# Tuning a nanobody against a bacterial cAMP-binding domain

The target is a bacterial cAMP-binding domain, of the kind found in CRP and in protein kinase regulatory subunits: MQVLRDHFEKIISLTDTEFSYISSFFRHRKVMKKQFILQEGDPVSHEYFVVKGCLKAYVLDSEDKTHILSFALADWWTSDYQALYTHTPSSIFLEAVVPTEIYYIAQEDKERLCAEMHKVEHFWRKKNAMGYVGLQRRILSMLTHNAKDRYEQLLQQYPALFQVVPKQDLAAFLGVSRETLSRLYSKKM

The starting binder is a nanobody, numbered sequentially along its chain: DVQLVESGGGSVQAGGSLRLSCAASGRTLSSFTVAWFRQAPGKEREFVVAIDGRLGAPSYADSVKGRFTISVDNAKDTVYLQMNSLKPEDTAVYYCAALDRGFFYWGSYDYWGLGTQVTVSS

Folding the sequences together gives this model.
């Protein structure tokens, strides 16, 4: 639980009593490589925090091609946010890339905590805002940069992904073929 | 906010070695991806190396692979860059920079040191 407390305390200050109350709503799970947390069509009622490992959020198109929406490394949150907030079945898969340890909270309990504790509301408001910024930057990068530039940005900003994530998944995330990614790895930048 | 202070720059002959340090204060390095960039006069700033401060996973520019090694000492909140087999083309101001890893950004580094000069003479 110290990892979860440290994560909250990057933004808000918590007493031991406050953290004990917050943490009482979290459950813990270990998932194996390739194990699903969510599959398309599942009910979605939780948000997930990665303690160790890596998750991928992706969709399959009509030709079964994988399109990666996001990864989640240690200290990152993930879920199907569309499904959570619109109360619809999951439109994505959430799968462990490597053996992964998570804490997770029901959306109802998260909403209760936000209503009861202003500092928890502040924490999630800031996290949601920065999540939106990240998505906007991803869209802008895909619209305004070529594959080489996007590869370099990822290499420079998220070195751990290159060590944990298979090349096929990195290629899907960057929106390029595996062959194109292999050329980028072997070329001078 | 985090403040970054570089040290260890200087002059060395080609083939020599230098060790740069980047000390962080205000926040712990485990909250950041930490990188070294360099800029020679009249040239664009270029990426040298990054390391995930929490996970210790590094990534290197091709021009420095095998010659440079990055490490993190989280107890001291300090990043080290060991530079071996230095070449005249490594001459530059070296900057330490940090990106907050607690948010998934697809953007730029927000925190920068003032830089330290490295000069490699032939």
């Amino acid at each position: 639980m110290q990892v979860l407390r440290d994560h909250f305390e990057k933004i808000i200050s918590l007493t031991d009593t406050e953290f004990s109350y917050i943490s009482s709503f979290f459950r813990h799970r270990k998932v194996m490589k390739k194990q699903f947390i969510l599959q398309e069509g599942d009910p979605v009622s939780h948000e997930y925090f990665v303690v160790k490992g890596c998750l991928k959020a992706y969709v399959l198109d009509s030709e079964d091609k994988t399109h990666i929406l996001s990864f989640a490394l240690a200290d990152w949150w993930t879920s199907d946010y569309q499904a959570l907030y619109t109360h619809t079945p999951s439109s994505i898969f959430l799968e462990a890339v490597v053996p992964t340890e998570i804490y997770y909270i029901a959306q109802e309990d998260k909403e209760r905590l936000c209503a009861e504790m202003h500092k928890v509301e502040h924490f999630w408001r800031k996290k949601n805002a920065m999540g939106y910024v990240g998505l906007q930057r991803r869209i802008l990068s895909m619209l305004t940069h070529n594959a080489k530039d996007r590869y370099e940005q990822l290499l420079q900003q998220y070195p751990a992904l290159f060590q944990v994530v298979p090349k096929q998944d990195l290629a899907a995330f960057l929106g390029v073929s595996r062959e194109t990614l292999s050329r980028l790895y072997s070329k001078k930048m | 906010d985090v403040q970054l202070v570089e040290s260890g720059g200087g002059s060395v002959q080609a083939g020599g070695s230098l060790r740069l340090s980047c000390a962080a204060s205000g926040r712990t390095l485990s909250s950041f991806t930490v990188a070294w960039f360099r800029q020679a006069p009249g040239k664009e700033r270029e990426f040298v190396v990054a390391i995930d401060g929490r996970l210790g996973a590094p990534s290197y520019a091709d021009s420095v692979k095998g010659r440079f090694t990055i490490s993190v000492d989280n107890a001291k909140d300090t990043v080290y860059l060991q530079m071996n087999s230095l070449k005249p083309e490594d001459t530059a101001v070296y900057y330490c920079a940090a990106l907050d890893r607690g948010f998934f950004y697809w953007g730029s580094y927000d925190y920068w040191g003032l830089g330290t000069q490295v000069t490699v003479s032939s």

The site spans the target's Ala74–Trp76 stretch, a helix running through Lys127 and Arg137, and the segment from Leu154 to Gln163. The binder meets it mainly with its CDR2 and CDR3 loops. Every structure and every effect on binding here is a computational prediction, not a measurement. Each step mutates the reference, meaning the best design so far.

## Step 1

Q: What do T33D in CDR1 and R54N in CDR2 do?

A: Predicted binding is much weaker, with no reliable pose. In the reference, binder Thr33 hydrogen-bonds to the backbone of target Gln157, and binder Arg54 forms a salt bridge with target Asp75. Asparagine cannot supply that charge, though either mutation could be responsible.

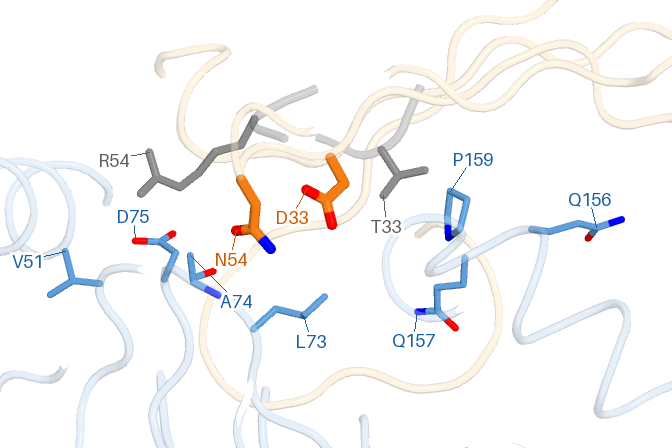
R54N and T33D near target Asp75 and Gln157, with old side chains gray, new ones orange and target residues blue. These views use one predicted model apiece and draw its polar contacts as dashes; only those that persist from model to model count as bonds in the text.

## Step 2

Q: How do I51V and S59T, both in CDR2, fare?

A: The modelled interaction gets weaker. Binder position 51 only grazes target Pro159 either way. Thr59 still rests on target Leu155 but loses serine's hydrogen bond to its backbone, perhaps because the added methyl shifts the hydroxyl.

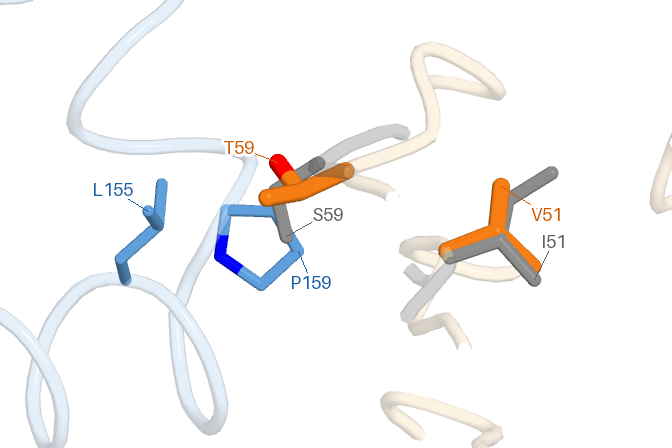
S59T and I51V beside target Leu155 and Pro159.

## Step 3

Q: What about R54Y with L99K in CDR3?

A: This variant is predicted to bind more weakly. Binder Tyr54 lies against target Ala74 but gives up the Asp75 salt bridge and a hydrogen bond to the Val51 backbone. Binder Lys99 touches target Gln157 as leucine did, so position 54 is the likelier cause.

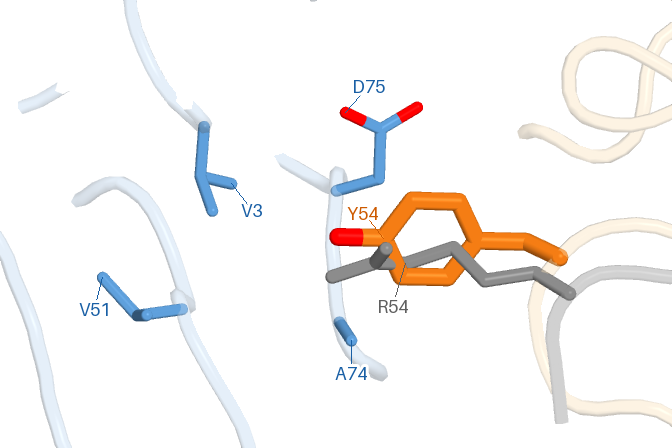
R54Y near target Val51, Ala74 and Asp75.

## Step 4

Q: What happens with R54F and, in CDR3, R101D?

A: Predicted binding drops sharply, and the pose is uncertain. Binder Arg101 normally joins Arg54 in pairing with target Asp75, and also hydrogen-bonds to Ala74 and Trp76. Both positive charges are gone, and the new aspartate may repel Asp75.

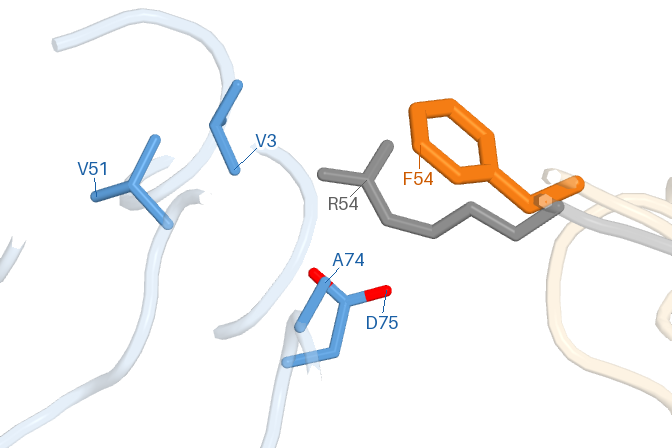
R54F laid onto the earlier pose, near target Ala74 and Asp75.

## Step 5

Q: How do A50N in CDR2 and F104Y in CDR3 compare?

A: Predicted binding is about the same, so the reference stays. Binder Asn50 adds hydrogen bonds to the backbone of target Leu155 and Gln156. Position 104, however, trades the target's aromatic Trp76, Tyr158 and Phe173 for Gly131, and binder Pro58 and Ser59 lose their hydrogen bonds. Gains and losses may cancel.

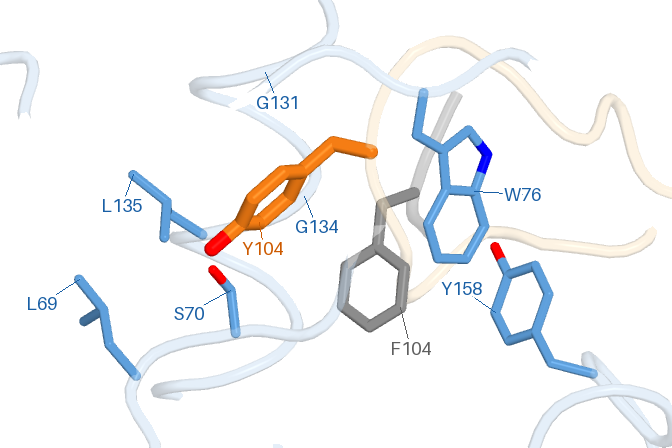
F104Y among target Trp76, Gly131 and Tyr158.

## Step 6

Q: And R54Y together with R101G?

A: The modelled interaction gets far weaker, without a trustworthy pose. Neither binder residue can now form a salt bridge with target Asp75. R54Y cost less in step 3, where Arg101 remained, which suggests that Arg101 matters.

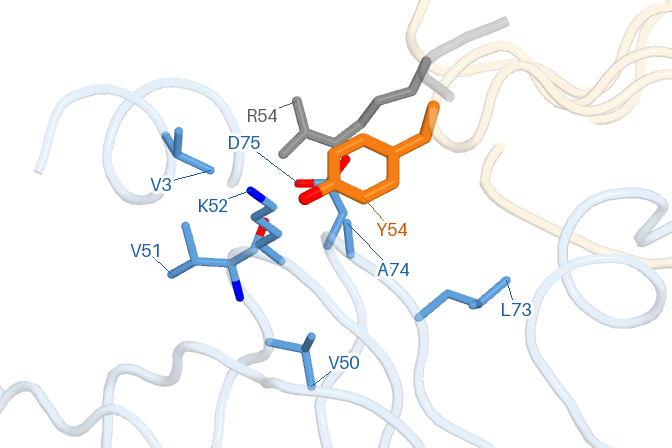
R54Y laid onto the earlier pose, near target Val51, Ala74 and Asp75.

## Step 7

Q: What comes of P58G in CDR2 and Y109S in CDR3?

A: The design is predicted to bind much more weakly, and its placement is unclear. Binder Pro58 had a backbone hydrogen bond to target Gln163, while Tyr109 leaned on and hydrogen-bonded to target Gln156. Glycine may loosen the loop, and serine offers far less surface than a ring.

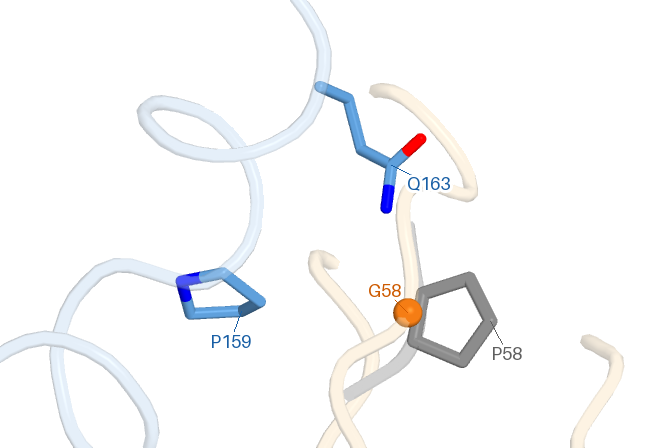
P58G beside target Pro159 and Gln163.

## Step 8

Q: What do S59K and R101F do?

A: Predicted binding is far weaker, with no dependable pose. Binder Phe101 cannot pair with target Asp75, and Lys59 puts a long, charged chain where a small hydroxyl met the target's Leu155 backbone. Either could do the damage.

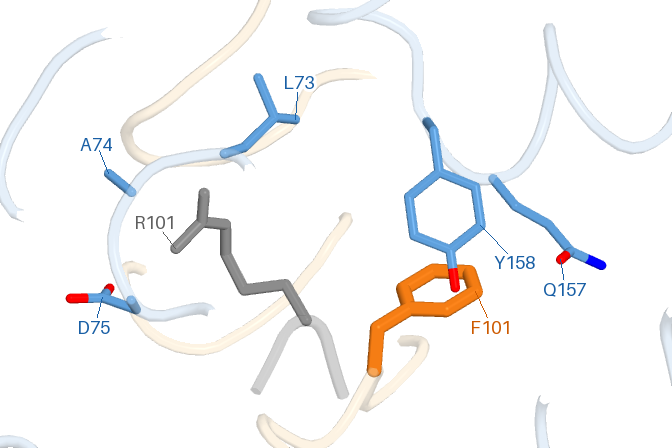
R101F laid onto the earlier pose, near target Ala74 and Asp75.

## Step 9

Q: How does CDR3 respond to F103G and G107L?

A: The modelled interaction weakens. Binder position 103 loses its contact with target Lys127, and position 107 loses its backbone hydrogen bond to target Gln157. Leucine may not suit a backbone shape that glycine adopts easily.

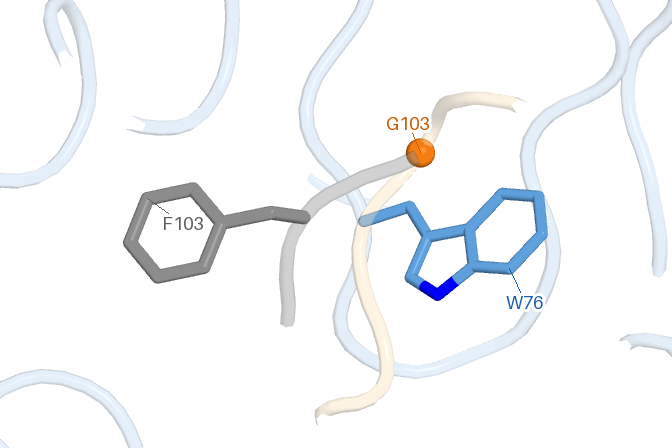
F103G near target Trp76, with the old binder laid onto the new pose.

## Step 10

Q: What about T33F with A57E in CDR2?

A: Predicted binding falls a long way, leaving the pose in doubt. Binder Phe33 lacks the hydroxyl that threonine offered target Gln157. Glu57 brings bulk and charge where alanine nestled against target Ala160 and Gln163. Crowding is plausible at both spots.

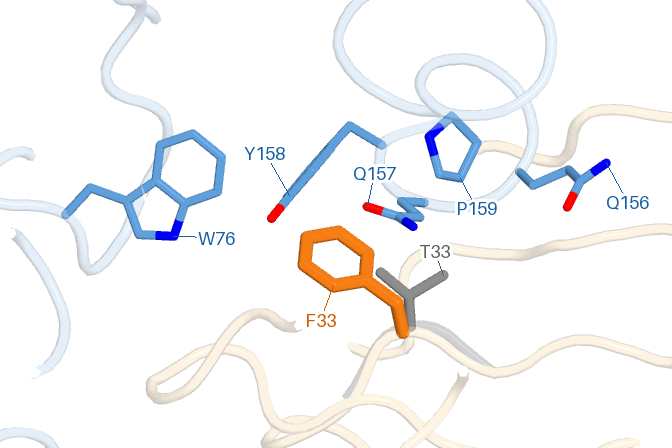
T33F laid onto the earlier pose, near target Gln157 and Pro159.

## Step 11

Q: What do G102S and Y109W, both in CDR3, do?

A: Predicted binding is stronger, and this pair becomes the reference. Binder Trp109 gives up tyrosine's hydrogen bond but spreads across both Gln156 and Gln157 of the target. Ser102 makes only glancing contacts, now including target Lys10 and Lys127. The broader ring may help, though neither mutation is tested alone.

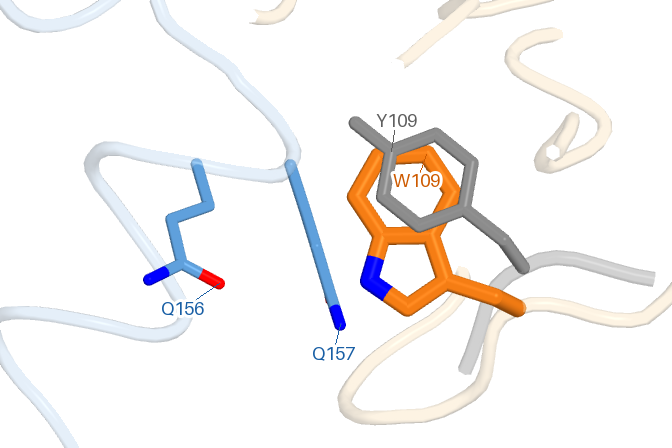
Y109W beside target Gln156 and Gln157.

## Step 12

Q: How does G107R fare by itself?

A: It is predicted to bind more weakly. Binder position 107 keeps its backbone hydrogen bond to target Gln157, so the contacts do not explain the loss. Together with step 9, it hints that large side chains fit poorly here.

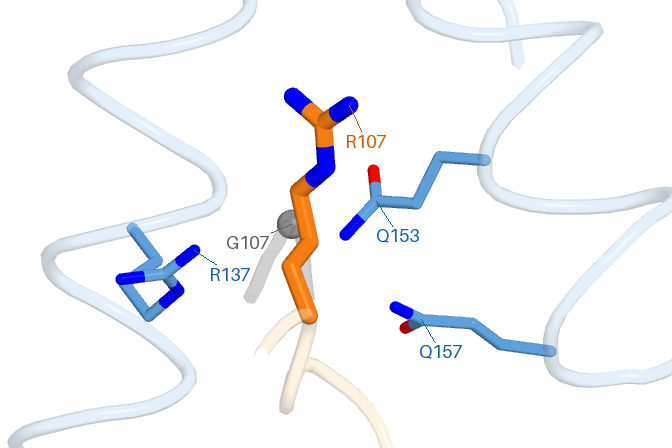
G107R near target Arg137, Gln153 and Gln157.

## Step 13

Q: What happens with S31G in CDR1 and F104A?

A: The modelled interaction is essentially unchanged, and the pair is not kept. Binder position 31 just brushes target Lys10 in both versions. Ala104 keeps target Trp76 but loses Phe173, while binder Trp106 picks up target Leu174. The ring at 104 seems dispensable in this setting.

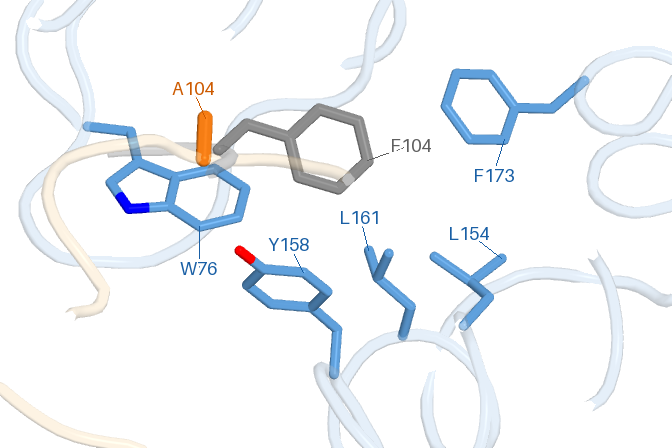
F104A among target Trp76, Tyr158 and Phe173.

## Step 14

Q: What does F103Y do alone?

A: Predicted binding holds about level, so the reference stands. Like the reference's phenylalanine, binder Tyr103 lies against target Lys127 and Met130, with a backbone hydrogen bond to Tyr158. The added hydroxyl finds no partner.

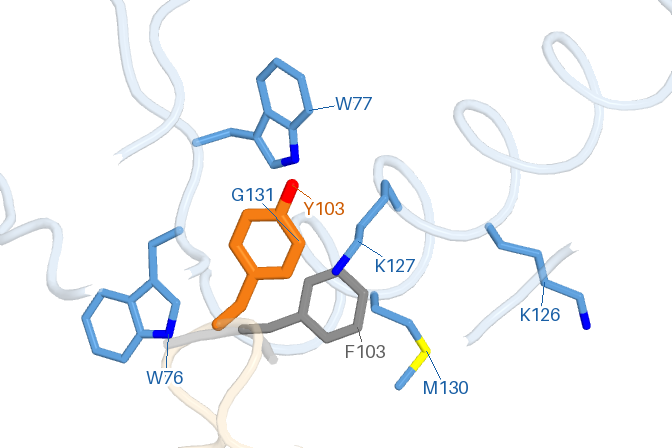
F103Y beside target Lys127 and Met130.

## Step 15

Q: And F103Y combined with W106A in CDR3?

A: This design is predicted to bind more tightly, and both mutations carry forward. Since F103Y alone was neutral, W106A appears to make the difference, at least alongside Tyr103.

The contacts do not explain the gain. Binder Trp106 covered a broad target patch including Arg137, Arg138, Ser141 and Phe173, whereas Ala106 only skims the helix around Val133. Binder positions 103 and 107 also lose backbone hydrogen bonds. Removing the bulky ring may let CDR3 settle differently.

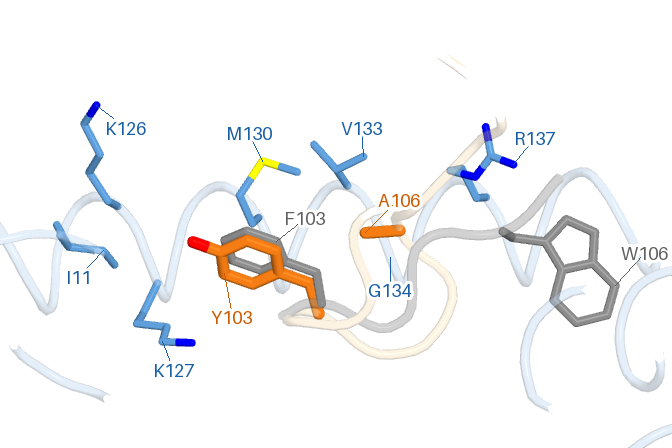
W106A and F103Y near target Lys127, Met130 and Arg137, with the old binder laid onto the new pose.

## Step 16

Q: What does Y103T do?

A: The modelled interaction gets stronger, making this the new reference. Binder Thr103 still touches target Met130 and now hydrogen-bonds to Lys127, where tyrosine only rested against it. The backbone of binder Ser102 also bonds to Lys127. A short polar side chain probably lets the loop draw closer to this lysine.

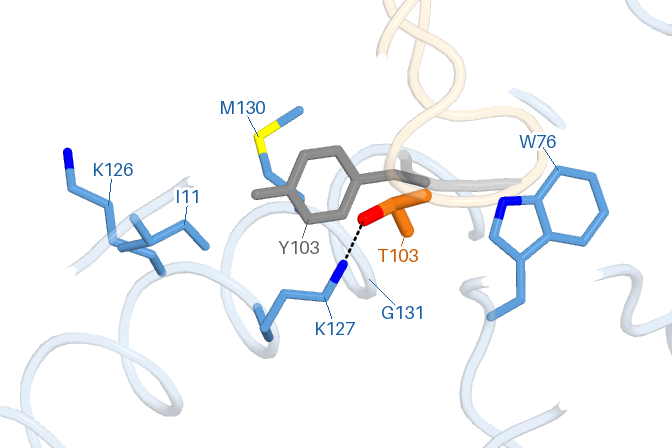
Y103T beside target Lys127 and Met130.

## The resulting design

The best design comes from step 16 and differs from the start by G102S, F103T, W106A and Y109W, all in CDR3. It is predicted to bind far more tightly, in a confidently modelled pose.

Its sequence is: DVQLVESGGGSVQAGGSLRLSCAASGRTLSSFTVAWFRQAPGKEREFVVAIDGRLGAPSYADSVKGRFTISVDNAKDTVYLQMNSLKPEDTAVYYCAALDRSTFYAGSWDYWGLGTQVTVSS

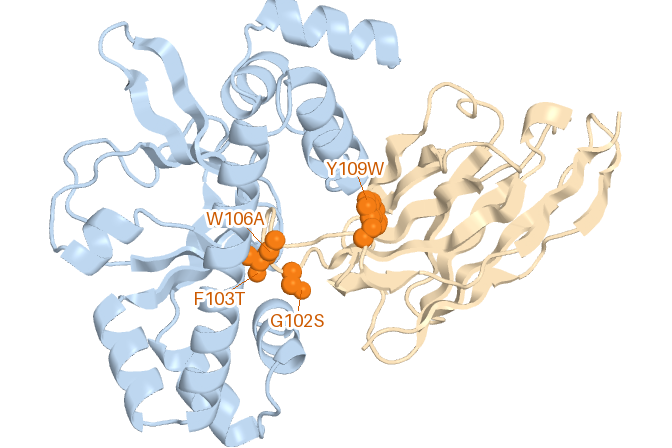
The final complex, with the target pale blue, the binder pale orange and side chains that differ from the start as orange spheres.

## What this target wants

The predictions favor positive charge facing target Asp75, supplied by binder Arg54 and Arg101. Every variant replacing either has weaker predicted binding, although each carries two mutations.

Along target Leu155 to Gln163, they favor small hydroxyl side chains that reach the backbone, as binder Thr33 and Ser59 do, with compact Ala57 and Pro58 nearby. A broad aromatic at binder position 109 suits target Gln156 and Gln157. Here too the evidence comes from paired mutations.

Against the target helix, the predictions favor small CDR3 residues: Ser102 and Thr103 bonding to target Lys127, and Ala106 beside Met130 and Val133. In the final model, binder Tyr105 covers much of the patch Trp106 once held, while Ala106, Gly107 and Ser108 hydrogen-bond to target Arg137. Binder Phe104 sits among target Trp76, Tyr158 and Phe173, though earlier designs tolerate changes there.

The predictions argue against removing the arginines, putting a large side chain at binder position 107, or assuming that a big residue such as Trp106 helps simply because it touches so much.